# Side-chain swaps in a minibinder for a DUF4258 protein

The target is a DUF4258 domain-containing protein from Actinoalloteichus hoggarensis, possibly a single domain of it.

Target sequence: MIRHRRGHLVWLETGDPDHAGEAHILRQKRREEFADAAIAEHEIIDVVFHCLRHGRFVGKHKAAEVYEIEIHGRSIRIAITIGDNGFIVTAHPISRKRRLS

Starting binder: SKSPEELAQEIIRFVEENTGSPNLEELAEIFVMMGNSPKVTEENLKLFYDDVMDDVEEEVKDKKLARRIIAMFLPLLLAIIARRRRQQ

Predicted starting complex, target first:
């Protein structure tokens, strides 16, 4: 559990048979998308929490908050959907060309 | 009535036979896992269902097939919610 940059708590289930949220973020399609953005599988969860702590909020895509961060000299955008209880429902890279609201 | 696990297996078989997509099969499994988590709410599950719809529409080019797969996930969502409500 960590504090979101806007002050409320967010969380992701980890470390036991109930880590459905982590399993969703780390499924093969998402791992491939993160790898294309030069983010290794073992870095993904830390990157997601880094976005929530320190990332620049650049807008929304549907229910997802979109954050821009710099990693390895590259600027990337991560779309993160957070439920009203702070549960991280999904997280994945998103194109800089994607229209935001 | 079918359990969430039985409905997920129906989705997995249908997806395997019609798309061969490991990603879509994995989504059905994850849905059941989320439904079993006491910390996940009904609002969280509905948000996940929206994400499933987006993934299916993006991955499955045949629009009729995509709509069929999405329609199979709705009974799964409802079964998960119904089971959780019975346990409260």
């Amino acid at each position: 559990m960590i504090r979101h940059r806007r002050g409320h708590l967010v969380w992701l289930e980890t470390g036991d048979p109930d880590h459905a949220g982590e399993a969703h973020i780390l499924r093969q399609k998402r791992r491939e998308e993160f790898a294309d953005a030069a983010i290794a599988e073992h870095e993904i969860i830390d990157v997601v929490f880094h976005c929530l702590r320190h990332g620049r909020f650049v807008g929304k895509h549907k229910a997802a908050e979109v954050y821009e961060i710099e990693i390895h000299g590259r600027s990337i955008r991560i779309a993160i959907t957070i439920g009203d209880n702070g549960f991280i429902v999904t997280a994945h890279p998103i194109s800089r060309k994607r229209r935001l609201s | 009535s079918k359990s969430p696990e039985e409905l997920a297996q129906e989705i997995i078989r249908f997806v395997e036979e019609n798309t061969g997509s490991p990603n879509l099969e994995e989504l059905a499994e994850i849905f059941v896992m989320m439904g079993n988590s006491p910390k996940v709410t009904e609002e969280n599950l509905k948000l996940f269902y929206d994400d499933v719809m987006d993934d299916v529409e993006e991955e499955v080019k045949d629009k009729k097939l995509a709509r069929r797969i999405i329609a199979m996930f709705l009974p799964l969502l409802l079964a998960i919610i119904a089971r959780r409500r019975r346990q409260q």

The structures and binding effects described here, however plausible, are computed predictions, not measurements.

## Round 1: p.Glu43Lys and p.Leu47Val

The variant carrying p.Glu43Lys and p.Leu47Val loses much predicted binding strength against the baseline, which is the starting design. Both positions lie in the binder's third helix. Glu43 hydrogen-bonds to the backbone of target Asp84 despite their shared negative charge, whereas lysine only grazes that residue. Leu47 rests against target Thr81 and Val89, and the shorter valine reaches only Val89. Either loss could be responsible, and neither swap is kept.

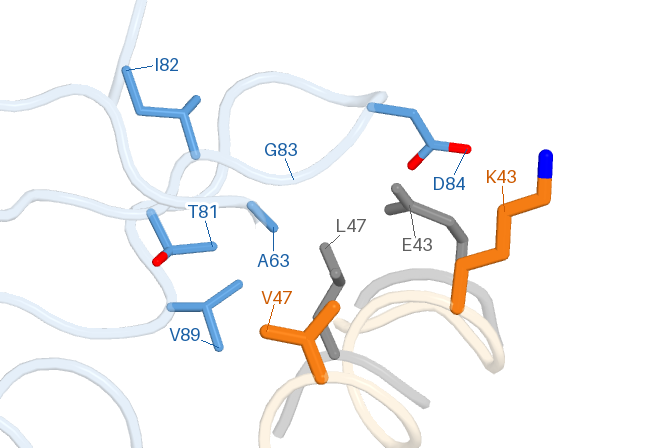
Swaps p.Glu43Lys and p.Leu47Val near target Thr81, Asp84 and Val89, with old side chains gray, new ones orange and target residues blue. Here and below, any dashes link polar atoms that lie close in one sampled model; the text counts only contacts that most of the models share.

## Round 2: p.Glu26Trp

With p.Glu26Trp, the binder underperforms the baseline in modelled binding. Glu26, in the binder's second helix, lies against target Arg27, and so does tryptophan, so the contacts do not explain the drop. An acid may simply suit this positively charged neighborhood better. Glu26 stays.

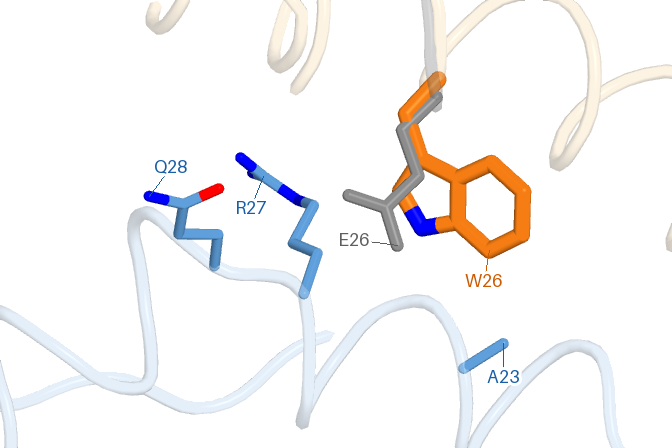
Swap p.Glu26Trp beside target Ala23, Arg27 and Gln28.

## Round 3: p.Leu47Phe and p.Phe48Leu

My read on p.Leu47Phe with p.Phe48Leu is a large loss in predicted affinity. Phe47 keeps leucine's partners and adds target Ala63 and Gly83, while Leu48 still meets target His24. Further along the helix, binder Asp51 gains a hydrogen bond to target Thr90 but loses its salt bridge to Arg27. Moving the ring may disturb how the helix sits, even though position 47 touches more of the target. The pair is dropped.

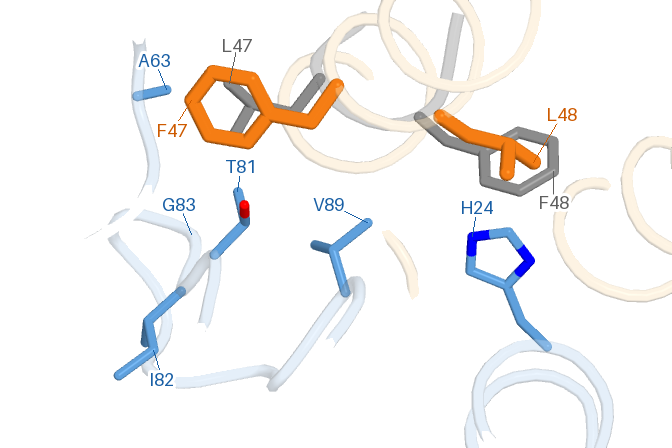
Swaps p.Leu47Phe and p.Phe48Leu among target His24, Ala63, Thr81, Gly83 and Val89.

## Round 4: p.Glu26Trp and p.Met33Tyr

Combining p.Glu26Trp with p.Met33Tyr is a large loss for computed binding. Trp26 now touches target Gln28 as well as Arg27. In the same binder helix, Met33 sits against target Ala20, which tyrosine hardly reaches. Since the tryptophan alone costs less, tyrosine probably adds to the damage, perhaps because a rigid ring cannot follow this loop as methionine can. Neither swap is kept.

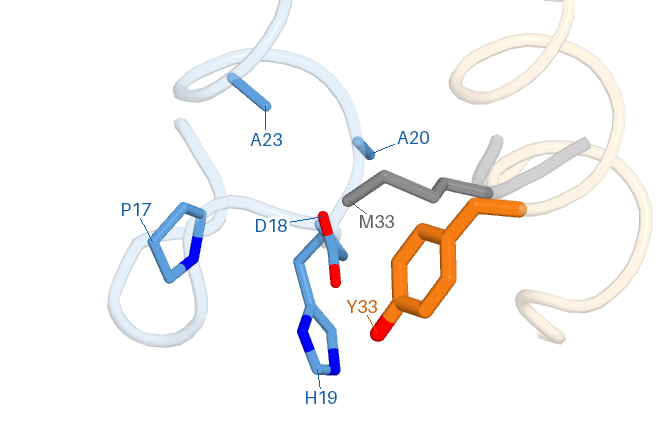
Swap p.Met33Tyr near target Asp18, His19 and Ala20.

## Round 5: p.Ser37Asn and p.Glu58Lys

The p.Ser37Asn and p.Glu58Lys variant is set against the baseline, and its predicted binding is inferior. Ser37, in the loop between the binder's second and third helices, hydrogen-bonds to target Glu13. Asparagine gives this up and merely brushes target Asp18. In the third helix, reversing the charge of Glu58 replaces a salt bridge to target Lys29 with a likely repulsion from Arg98. Both changes look unfavorable, and their shares cannot be separated. The baseline stands.

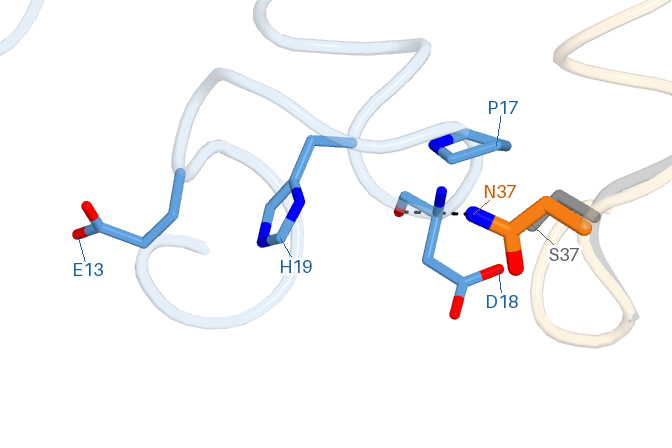
Swap p.Ser37Asn near target Glu13, Asp18 and His19.

## Round 6: p.Glu26Arg and p.Leu47Ser

The computed effect of p.Glu26Arg with p.Leu47Ser on binding is strongly negative. The complex cannot be modelled with confidence, so no new contacts can be read. Chemistry offers possible reasons: arginine brings positive charge to a position that faced target Arg27, and serine removes the nonpolar bulk that covered Thr81 and Val89. Both swaps are discarded.

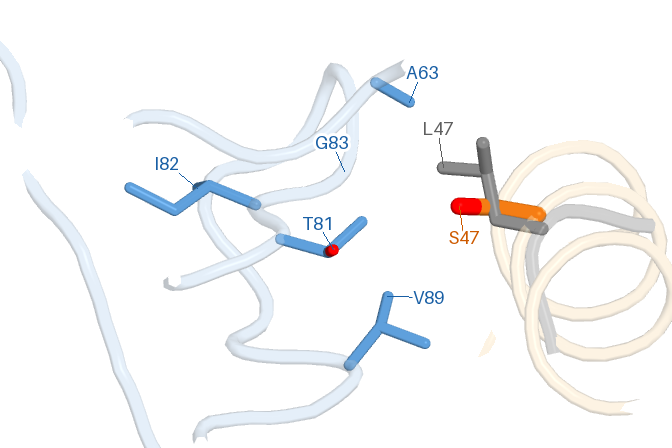
Swap p.Leu47Ser with target Ala63, Thr81 and Val89.

## Round 7: p.Glu43Lys and p.Phe48Val

The modelled interaction of the p.Glu43Lys and p.Phe48Val variant loses strength against the baseline. This time Lys43 forms a salt bridge with target Asp84, though it no longer has glutamate's backbone hydrogen bond. Valine at 48 makes only glancing contact with target His24 and Val89, where phenylalanine sat firmly against His24. The new charge pair may be too little to offset these losses, and the baseline stays.

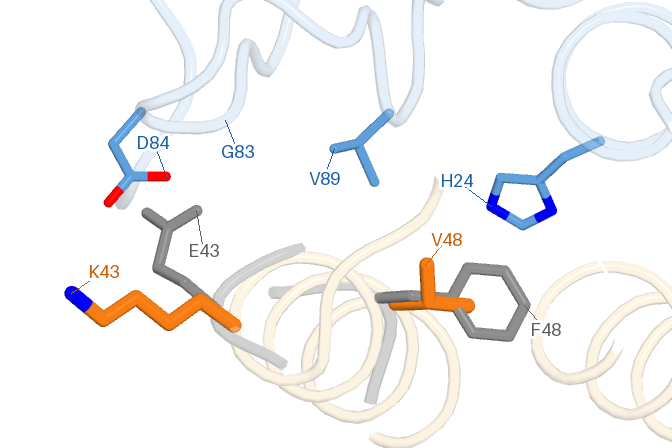
Swaps p.Glu43Lys and p.Phe48Val near target His24, Asp84 and Val89.

## Round 8: p.Asp55His

Carrying p.Asp55His, the binder falls short of the baseline in predicted binding. Asp55, in the third helix, forms salt bridges with target Arg27, Lys29 and Arg30. The largely neutral histidine manages a hydrogen bond to Arg27 and touches Lys29. Binder Asp51 and Glu58 also lose their bridges to Arg27 and Lys29, respectively. Histidine seems a poor fit for this basic patch, though lost charge may not be the whole reason. Asp55 stays.

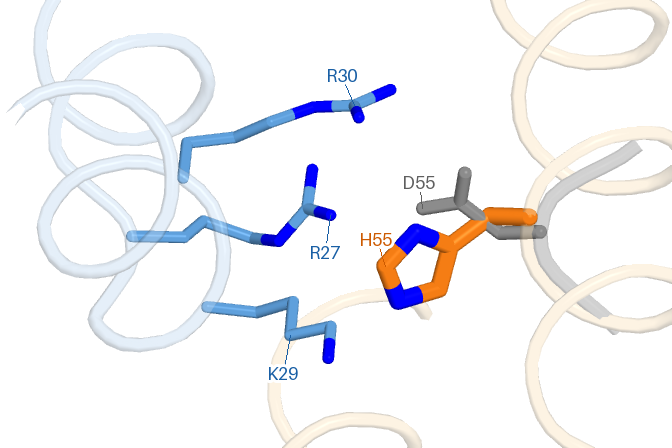
Swap p.Asp55His facing target Arg27, Lys29 and Arg30.

## Round 9: p.Val40Met

I read p.Val40Met as a probable loss in predicted affinity. At this position in the binder's loop, both side chains lean on target Phe87. The variant even adds contact between binder Met33 and target His19, and a hydrogen bond from binder Thr41 to target Asp84. The contacts leave the result unexplained, although compact valine may hold the loop steadier. Val40 stays.

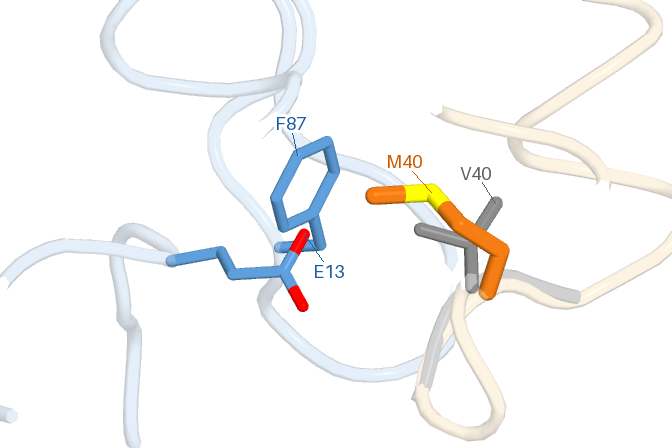
Swap p.Val40Met near target Glu13 and Phe87.

## Round 10: p.Asp51Leu

The swap p.Asp51Leu is a large loss for predicted binding. Asp51, in the third helix, hydrogen-bonds to target His24, pairs with Arg27 and Arg30, and touches Thr90. Leucine retains only the Thr90 contact. Binder Met34 also leaves target His24, and Phe48 replaces Leu47 against target Val89. The likely cost is a nonpolar group sitting where the target's arginines had an acidic partner. Asp51 stays.

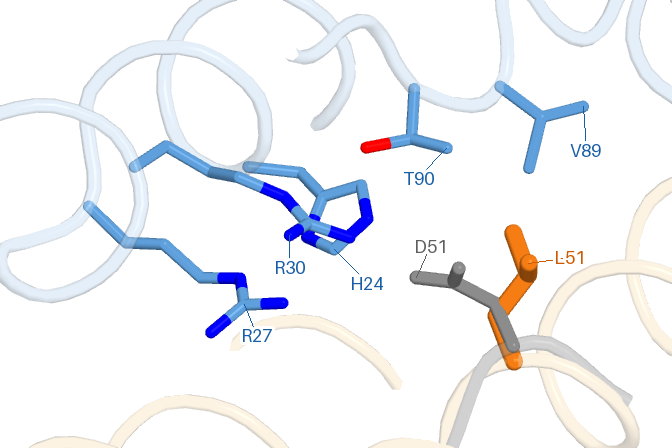
Swap p.Asp51Leu among target His24, Arg27, Arg30 and Thr90.

## Round 11: p.Lys39Glu and p.Asp55Ile

Set against the baseline, the p.Lys39Glu and p.Asp55Ile variant shows about the same computed binding. In the binder's loop, Glu39 preserves lysine's contact with target Trp11 and its backbone hydrogen bond to Asn85. Ile55 only skims target His24, Arg27 and Arg30, and the salt bridges of Asp55 disappear.

That is surprising after round 8. Either Glu39 compensates, or isoleucine is better tolerated than histidine and the charge at 55 is dispensable. The baseline is unchanged.

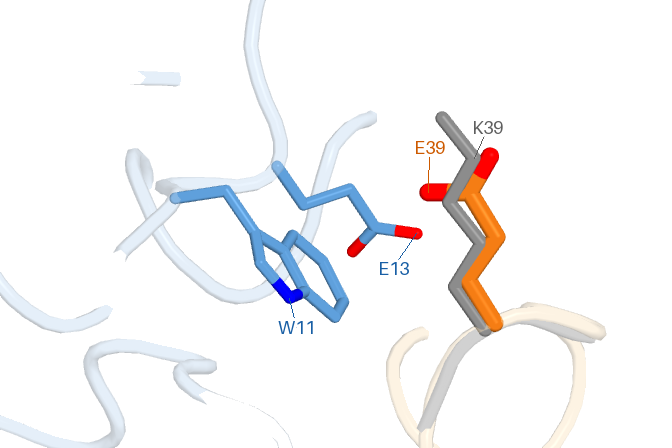
Swap p.Lys39Glu beside target Trp11 and Glu13.

## Round 12: p.Pro22Lys and p.Glu43Gln

The predicted effect of p.Pro22Lys with p.Glu43Gln on binding is positive. Gln43 keeps the hydrogen bond to the backbone of target Asp84, sheds the like-charge conflict and adds contact with Gly83. Position 22, in the second helix, has no lasting target contact as either proline or lysine. Glutamine offers the more visible explanation, but lysine could act through the binder's fold or overall charge. Both swaps enter the new baseline.

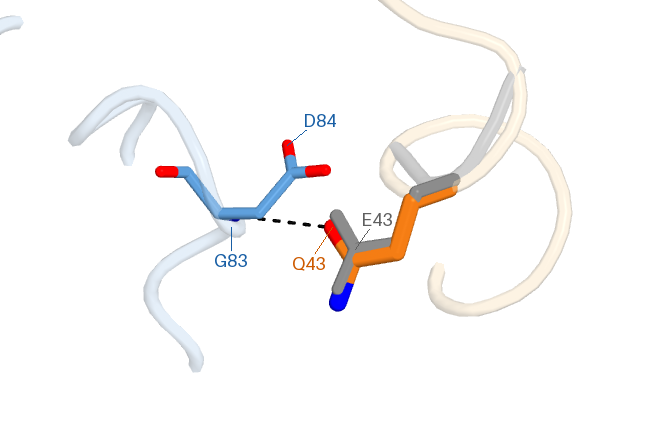
Swap p.Glu43Gln beside target Gly83 and Asp84.

## Round 13: p.Glu59Asp

The p.Glu59Asp variant roughly keeps the predicted strength of the new baseline. Glu59, in the third helix, has no persistent partner on the target, while aspartate forms a salt bridge with target Lys29. With other binder acids already nearby, this bridge may add little. The swap is not carried forward.

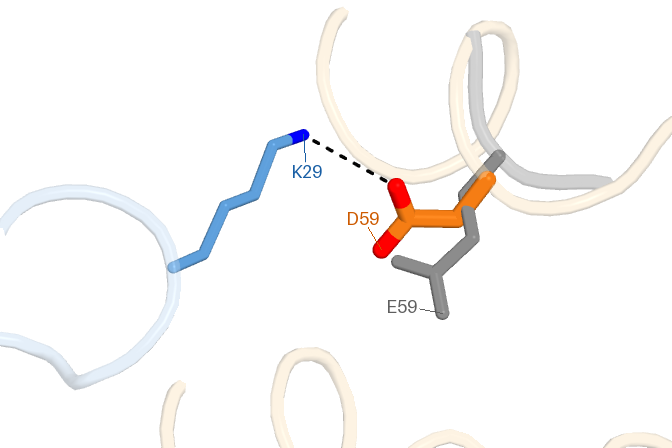
Swap p.Glu59Asp near target Lys29.

## Round 14: p.Val52Ala

With p.Val52Ala, the binder outperforms the baseline in modelled binding. Neither side chain at this third-helix position makes steady contact with the target, so the effect appears indirect. Binder Glu26 gains a hydrogen bond to the backbone of target Gln28, the backbone of binder Asn36 bonds to target His19, and binder Phe48 reaches target Val89. The losses include binder Asp51's hydrogen bond to target His24.

Alanine is smaller and more helix-friendly than valine, and may let the helices settle better against the target. It joins the baseline.

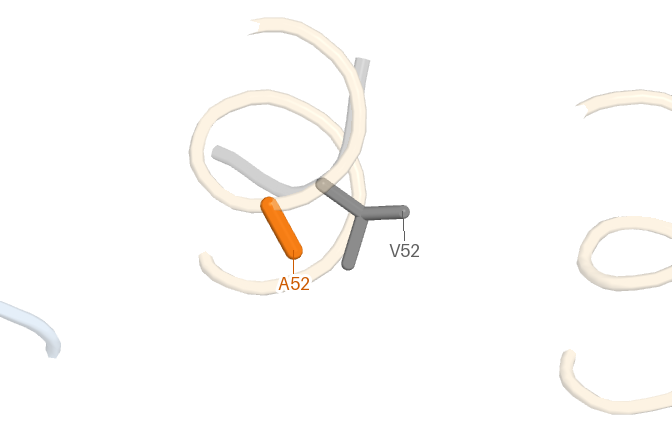
Swap p.Val52Ala, with no target residue close enough to be drawn.

## Round 15: p.Lys39Ala

For p.Lys39Ala, my read is probably no real difference in predicted affinity. Alanine still touches target Trp11 and keeps the backbone hydrogen bond to Asn85, as glutamate does in round 11. The position seems to work through its backbone and the base of its side chain. Lys39 stays.

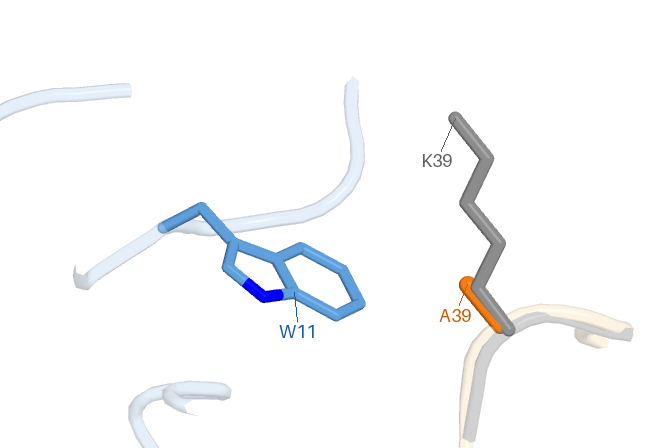
Swap p.Lys39Ala beside target Trp11.

## Round 16: p.Phe48Arg

The swap p.Phe48Arg is a large loss for computed binding. In the baseline, Phe48 lies against target His24, Val89 and Thr90. Arginine retains the latter two, but leaves His24 and brings its charge close to target Arg27. Binder Met34 loses target Phe87, and binder Asn36 loses its bond to target His19. Repulsion and the missing ring probably outweigh a salt bridge gained between binder Asp55 and target Lys29. Phe48 stays.

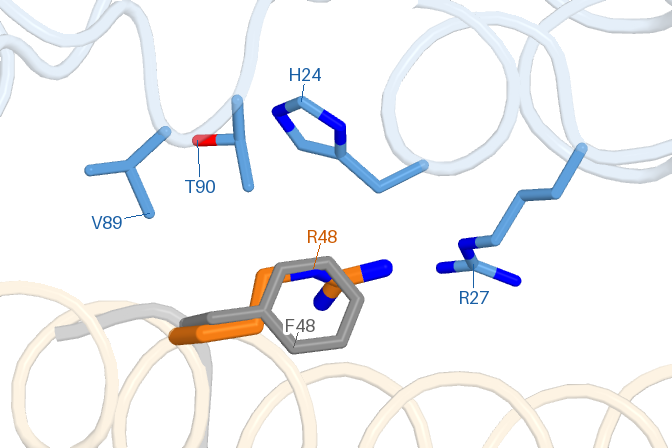
Swap p.Phe48Arg among target His24, Arg27, Val89 and Thr90.

## The final design and what the target favors

The best design overall comes from round 14 and carries p.Pro22Lys, p.Glu43Gln and p.Val52Ala. Its predicted binding is far better than the starting design's, and its interface is modelled with confidence.

Final binder: SKSPEELAQEIIRFVEENTGSKNLEELAEIFVMMGNSPKVTEQNLKLFYDDAMDDVEEEVKDKKLARRIIAMFLPLLLAIIARRRRQQ

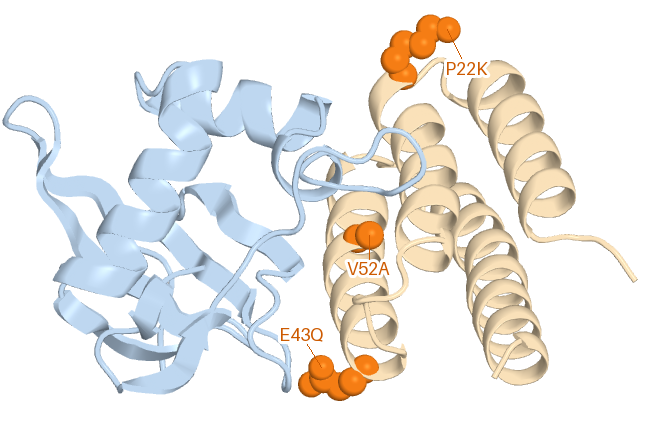
The final complex, with the target pale blue, the binder pale orange and side chains that differ from the start as orange spheres.

The predictions favor a nonpolar center. Binder Leu47 and Phe48 cover target His24, Thr81, Val89 and Thr90, while binder Ile30, Met33, Met34 and Val40 span target Ala20, His24 and Phe87. Every variant altering 47 or 48 fares worse, though only Arg48 is tested alone. Larger side chains at 33 and 40 also appear unhelpful.

Facing target Arg27, Lys29 and Arg30, the predictions favor acids, most clearly binder Asp51. Glu26 is preferred to tryptophan, and the need for Asp55 is less certain. Variants placing positive charge at 26, 48 or 58 all lose ground.

Around the binder's loop, Ser37 bonds to target Glu13 and Asn44 to target Asn85, while position 39 tolerates varied side chains. Beside target Asp84, the favored design uses neutral, hydrogen-bonding Gln43, accompanied by Lys22 away from the interface. Alanine is preferred to valine at 52 despite having no steady target contact.

Above all, the predictions advise against a nonpolar replacement for Asp51, a positive charge at 48, and shrinking or exchanging the Leu47 and Phe48 pair.